User: The target is ribonuclease VapC: MAIYLVDTNVLLRFVARAHPLHQIVRTAVRKLRASGHKLRVTPQNFVEFWNVATRPVERNGFGLTTVEADRLLRLAERLFPLLPDSPVVYPQWRRLVVTFGVSGVQVHDARLVAAMISHGVTHILTFNTTDFVRYATEGIMAVDPATV

The starting minibinder is: KKKRSAAGTPAEDAEDAQESFQDLLNEDWDAGVRRAQLEFIVLLLKIEIRVAFYKLREAKADGSEAGKKEAVRLERLIRVARIMLARAEEELQ

Folding the sequences together gives this model.
């Protein structure tokens, strides 16, 4: 039994039925749960999810109103319970970005790793596994949904 | 499954909607969460329809043979999703 952090790109494919990767994600979630694993998200993942959910369709979003996005997020939180914010996340993030020389948009993945460390979470379910390779020395294993 | 036309018939649309709806319901949810599951399905179908309508307008404006084929595909996708949505909303009553 392990706890898997569900990355935002997986959450987005989980709710986008027409996306080619949707069924891969649903199968992965089903298999992990059947094996006794737990699936979780951080507040950062839901903030990023909200951004895409309320973005206009012509700009690659779901075109949801904030009322619709709130309902969707509440239901998603039942499926993927939240790992709450912790005061140790910021110092951990600072350490990670210095240790691994992280800059630009990559700082957001480092923040997810900081949250994982603070909660003892070792696995992240993500399509962007190469973005997490450097964190293997921190005990992080990135898992592609297609490999589950 | 045997090959089907891209345009679909009403009977084929209904059959595909039934299979897809049953697949969505075949999750390991206990009976106490069936209403939440149905509400989730409704939102997913609304997203799918909304995105498909936007893409359909673009495909029709394209005017090429590829655009015409995509429009047929999207029109069917919308019809099937609407059947599924209606069934999910009926079960929520």
């Amino acid at each position: 039994m392990a706890i898997y952090l569900v990355d935002t790109n997986v959450l987005l494919r989980f709710v986008a039925r027409a996306h080619p990767l949707h069924q891969i994600v649903r199968t992965a979630v089903r298999k992990l749960r059947a094996s006794g694993h737990k699936l979780r998200v951080t507040p950062q993942n839901f903030v990023e999810f909200w951004n895409v959910a309320t973005r206009p369709v012509e700009r690659n979003g779901f075109g949801l109103t904030t009322v619709e996005a709130d309902r969707l997020l509440r239901l998603a939180e039942r499926l993927f319970p939240l790992l709450p914010d912790s005061p140790v996340v910021y110092p951990q993030w600072r350490r990670l970005v210095v240790t691994f020389g992280v800059s630009g948009v990559q700082v957001h993945d480092a923040r997810l790793v900081a949250a994982m460390i603070s909660h003892g979470v070792t696995h992240i379910l993500t399509f962007n596994t190469t973005d997490f390779v450097r964190y293997a020395t921190e005990g992080i294993m990135a898992v592609d949904p297609a490999t589950v | 499954k045997k090959k089907r036309s891209a345009a679909g018939t009403p009977a084929e649309d209904a059959e595909d909607a039934q299979e897809s709806f049953q697949d969505l319901l075949n999750e390991d949810w206990d009976a106490g969460v069936r209403r939440a599951q149905l509400e989730f399905i409704v939102l997913l179908l609304k997203i799918e329809i909304r995105v498909a309508f936007y893409k359909l307008r673009e495909a029709k404006a394209d005017g090429s043979e590829a655009g015409k084929k995509e429009a047929v595909r999207l029109e069917r996708l919308i019809r099937v999703a609407r059947i599924m949505l209606a069934r999910a909303e009926e079960e929520l009553q």

Advisor: All structures and binding outcomes here are computed predictions, not measurements.

User: Binder loop residue E27 forms a salt bridge with target R26. Is E27D affinity-enhancing, affinity-reducing or neutral?

Advisor: Neutral, as predicted. D27 pairs with both target R26 and R30, but the extra bridge brings no clear benefit. The starting design remains the parent.

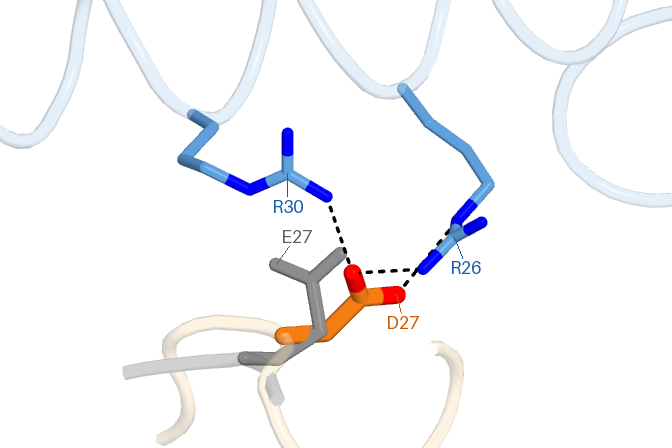
E27D, with the old side chain gray, the new one orange, and target R26 and R30 blue. Only one of the repeated predictions is pictured each time, with dashes for its possible hydrogen bonds; a bond that most other predictions lack is treated as absent in the text.

User: In binder helix 2, L44 rests against target V15 and R17, and I47 against target F62 and L64. What would you expect L44F+I47E to do to binding?

Advisor: I'd expect it to weaken greatly. No reliable bound arrangement emerges. Phenylalanine may crowd its site, or glutamate may bury a charge against hydrophobic residues, but their effects cannot be separated.

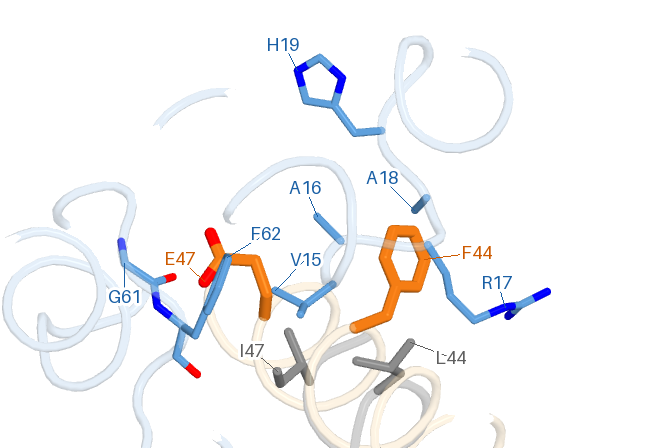
L44F+I47E overlaid on the parent's pose, near target V15, R17 and F62.

User: Binder L24, in helix 1, touches target R17, while L43, in helix 2, touches target R71 and L72. Does L24R+L43A sacrifice binding strength?

Advisor: Yes, predicted strength falls sharply, and the binder cannot be placed with confidence. Arginine may repel target R17, and alanine may leave a gap; either could be responsible.

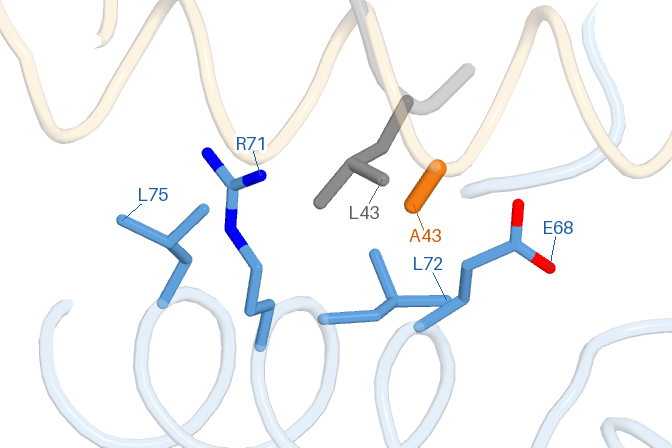
L43A overlaid on the parent's pose, near target E68, R71, L72 and L75.

User: Binder S20, in helix 1, grazes target R17, and F53, in helix 2, has no steady target contact. Would I regret ordering S20G+F53Q?

Advisor: No, predicted binding improves, and this becomes the parent. Neither new residue gains a contact. Elsewhere, binder D23 hydrogen-bonds to target Q23 and binder W29 meets target L75, while binder L44 and L45 leave target R17. These shifts don't clearly explain the gain.

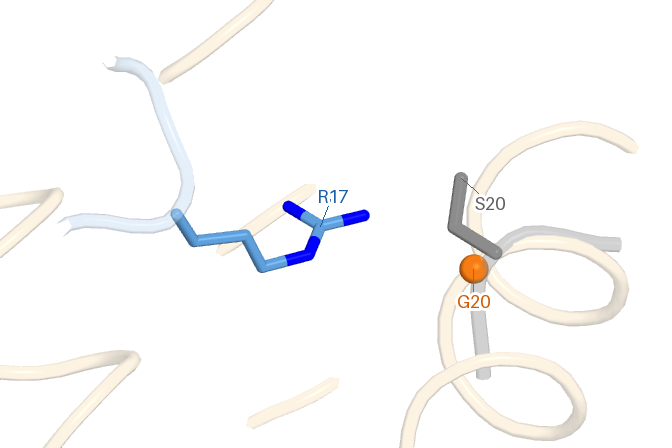
S20G beside target R17.

User: Binder loop residue V33 only brushes target R78. Rate V33D: helps, hurts or neutral?

Advisor: It helps greatly in the prediction. D33 forms a salt bridge with target R78, so charge pairing probably drives the gain. Nearby, binder E27 adds a bridge to target R30, and binder W29 trades target L75 for F14 and R26. This mutant is the new parent.

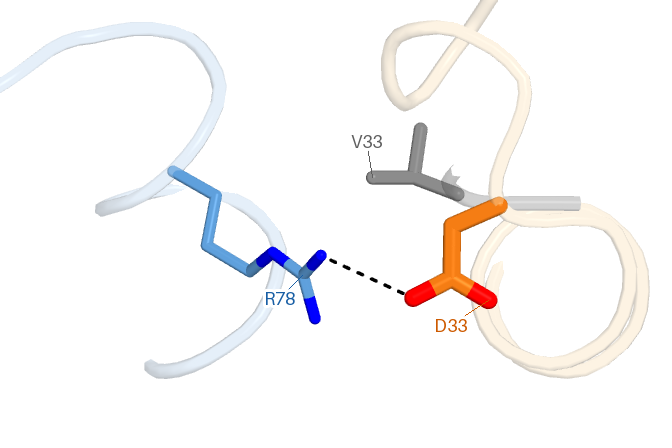
V33D beside target R78.

User: Binder R34, in helix 2, makes no lasting target contact. After R34E, does the binder bind more or less avidly?

Advisor: Apparently neither; modelled binding looks unchanged. E34 also stays clear of the target, which may be why reversing the charge matters little. The parent keeps R34.

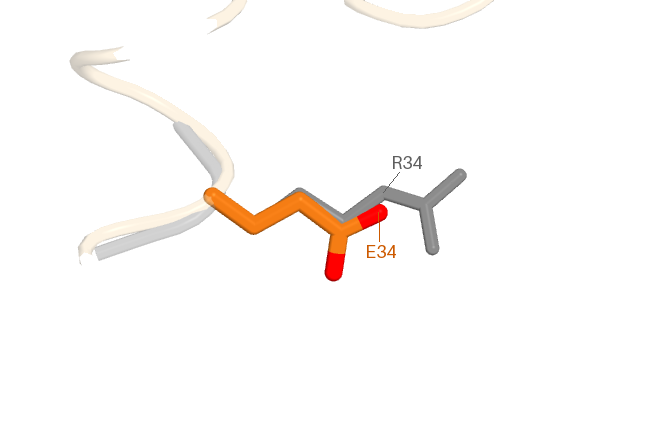
R34E, with no target residue close enough to show.

User: Binder R50, in helix 2, hydrogen-bonds to the backbone of target G63 and forms a salt bridge with target E68. How would you classify R50W?

Advisor: Strongly affinity-reducing, by prediction. W50 merely skims target V57, F62 and G63, and binder K46 also loses its bridge to target E68. Tryptophan's uncharged ring apparently cannot replace arginine's polar interactions.

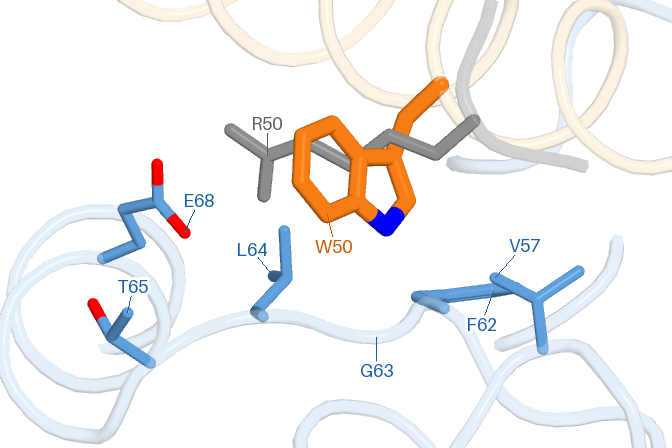
R50W among target V57, F62, G63 and E68.

User: Binder loop residue D30 lies against target R78 and forms a salt bridge with it. What should D30F do to binding, if anything?

Advisor: It is predicted to strengthen it. F30 gives up the bridge but packs against target L75, R78 and L79. Covering two leucines and arginine's hydrocarbon stem is probably worth more than the charge pair. The parent now carries S20G+D30F+V33D+F53Q.

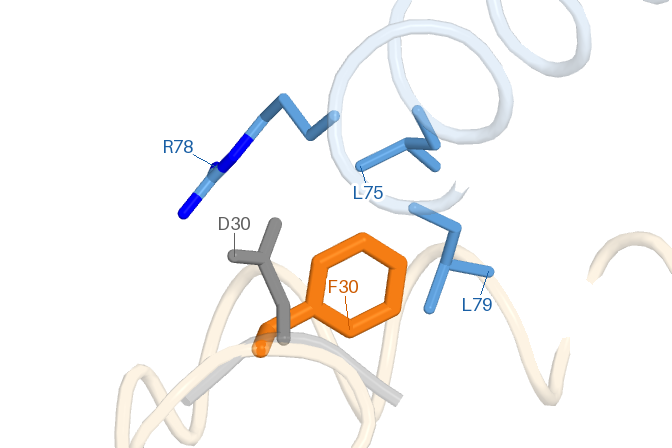
D30F beside target L75, R78 and L79.

User: Binder F30 covers that patch, and E39, in helix 2, lightly touches target L75. Does F30A+E39K cost binding strength?

Advisor: Yes, a great deal of predicted strength is lost. A30 hardly reaches target R78 and L79, while K39 still only grazes target L75. Binder W29 also leaves target L79, and binder L43 and K46 leave target E68. Losing the ring is a plausible cause, though the charge reversal may contribute.

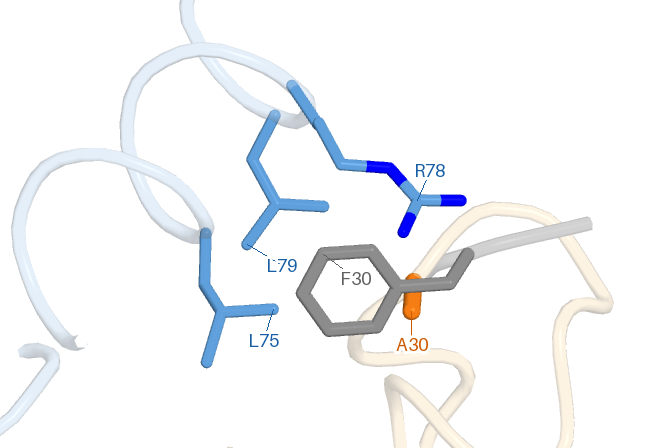
F30A beside target L75, R78 and L79.

User: Binder A36, in helix 2, scarcely reaches target L75 and R78. Is A36I something I'd regret ordering?

Advisor: Not really; computed binding is about the same. I36 packs against both residues, perhaps adding little because binder F30 already covers them. The parent keeps A36.

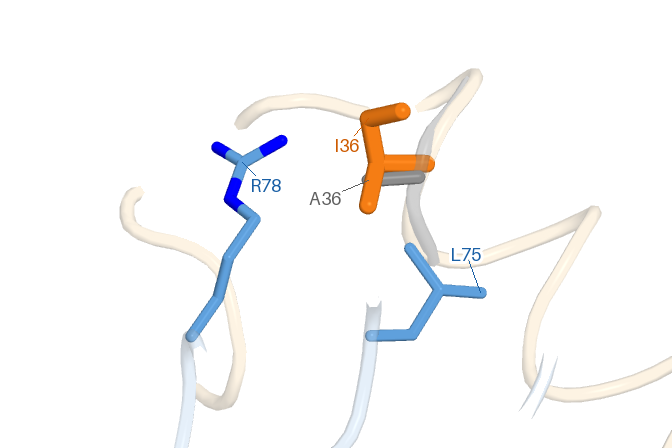
A36I beside target L75 and R78.

User: Binder F30 sits against target L75, R78 and L79, and binder L44 against target V15. Does F30P+L44A help, hurt or do neither?

Advisor: It hurts badly in the prediction. P30 retains only target L79, and A44 touches target R17 instead of V15. Binder E27 loses target R30, and binder W29 loses target F14 and R26. Proline may distort the loop, and both mutations remove hydrophobic bulk, so neither takes the blame alone.

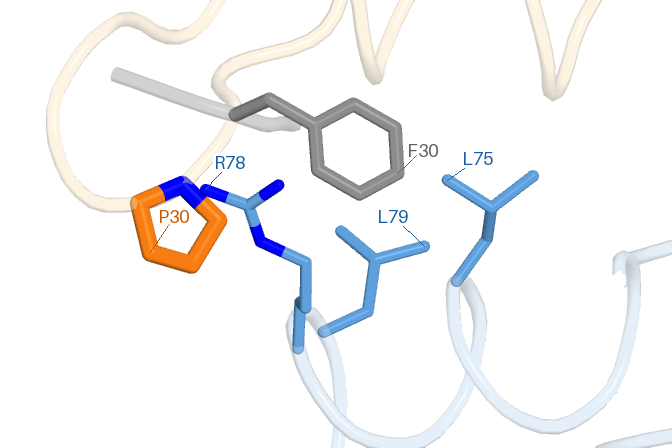
F30P beside target L75, R78 and L79.

User: Binder E39 grazes target L75, and Y54, further along helix 2, leans on target loop residues V57 and E58. After E39L+Y54M, is binding more or less avid?

Advisor: Neither, according to the prediction, so the parent stays. L39 remains marginal, M54 keeps tyrosine's partners, and binder R57 gains a salt bridge to target E58. Binder position 54 seems not to need a ring.

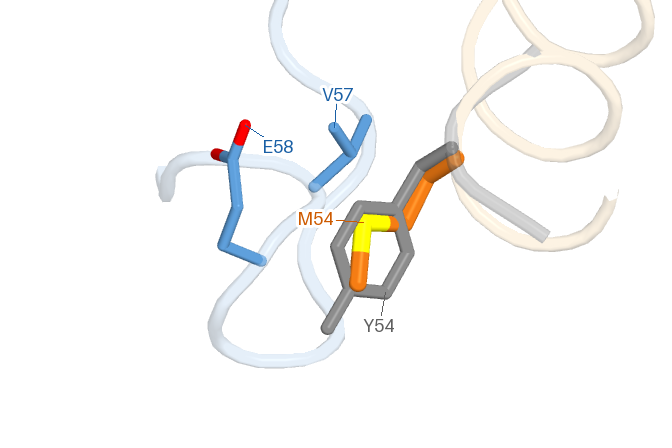
Y54M beside target V57 and E58.

User: Back at binder A36, with its faint contact with target L75 and R78, how would you classify A36L?

Advisor: Neutral for predicted affinity, leaving the parent unchanged. L36 packs against both, but binder D33 loses its bridge to target R78. As with isoleucine, extra bulk here seems to offer no net benefit.

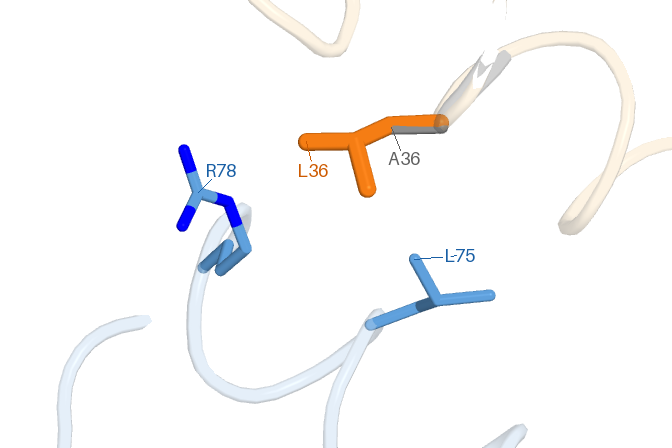
A36L beside target L75 and R78.

User: Binder V51, in helix 2, contacts target F62. What would you expect from V51L?

Advisor: I'd expect little change in binding. L51 reaches target V57 as well as F62, while binder F30 loses target L79, possibly an even trade. The parent keeps V51.

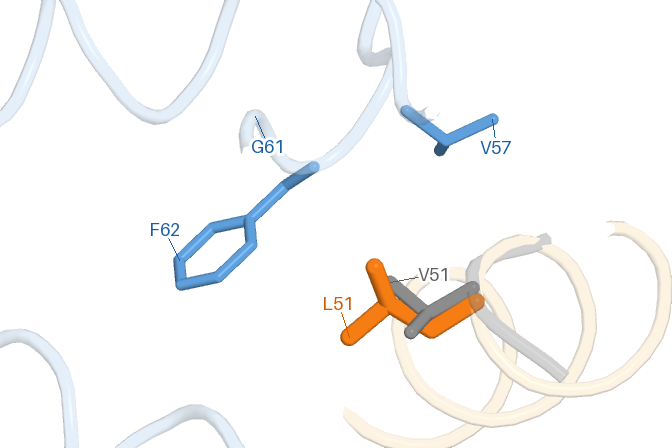
V51L beside target V57, G61 and F62.

User: Binder K46, in helix 2, forms a salt bridge with target E68. Does K46G sacrifice binding strength?

Advisor: No, predicted strength is preserved, though the parent stays as it is. G46 has no steady target contact, and binder L43 and V51 lose target E68 and F62, respectively. The bridge seems dispensable, perhaps because binder R50 also pairs with target E68.

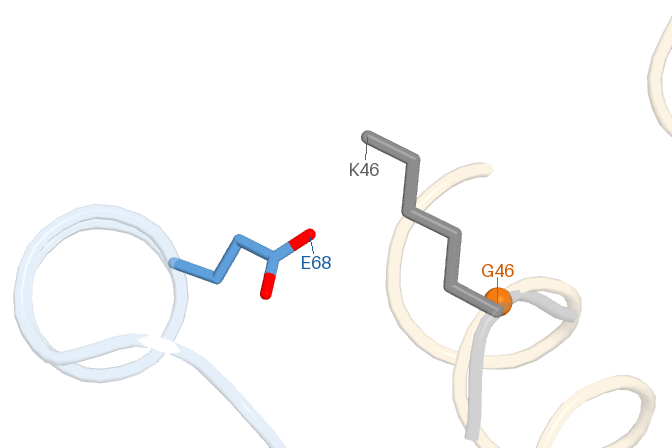
K46G beside target E68.

User: Binder F40, in helix 2, nestles among target F14, L72, L75 and L79, and binder Y54 touches target V57 and E58. Would I regret ordering F40L+Y54E?

Advisor: Not really; modelled binding is about the same, so the parent stands. L40 keeps only target L75, and E54 keeps both partners despite the like charge on target E58. Binder W29 gains a backbone hydrogen bond to target R33, but the contacts don't readily explain this tolerance.

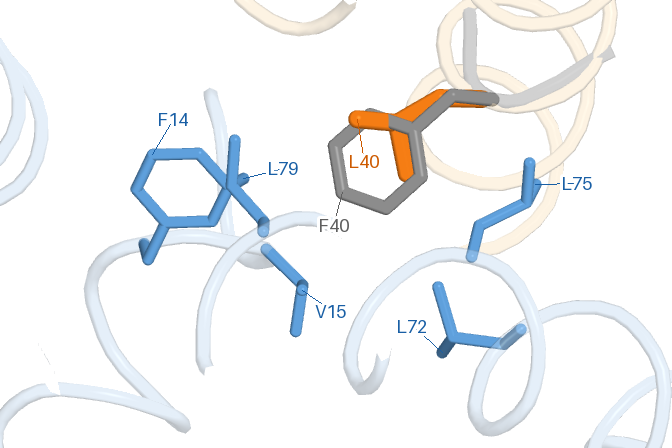
F40L among target F14, V15, L72, L75 and L79.

User: Which design is best overall?

Advisor: S20G+D30F+V33D+F53Q, which has a confidently modelled interface and is predicted to bind far better than the start: KKKRSAAGTPAEDAEDAQEGFQDLLNEDWFAGDRRAQLEFIVLLLKIEIRVAQYKLREAKADGSEAGKKEAVRLERLIRVARIMLARAEEELQ

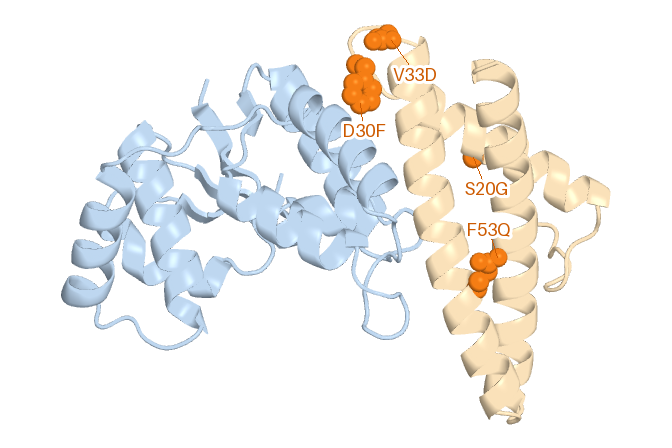
The final complex, with the target pale blue, the binder pale orange and the side chains that differ from the start as orange spheres.

User: What does this target want from a binder?

Advisor: The predictions favor an aspartate at binder position 33 to pair with target R78, a large hydrophobic side chain such as phenylalanine at 30 to cover target L75, R78 and L79, and an arginine at 50 to engage target G63 and E68. Either acidic residue at binder position 27 suits target R26 and R30. S20G+F53Q is favored as a pair, for unclear reasons.

They also favor keeping binder L24, L43, L44 and I47, which lie against target V15, R17, F62, L64 and L72, although that evidence comes only from double mutants. Binder positions 34, 36, 40, 46, 51 and 54 tolerate the mutations tried without improving. Avoid tryptophan at 50, and be wary of combinations that shrink binder F30 or that resize or add charge to those four aliphatic residues.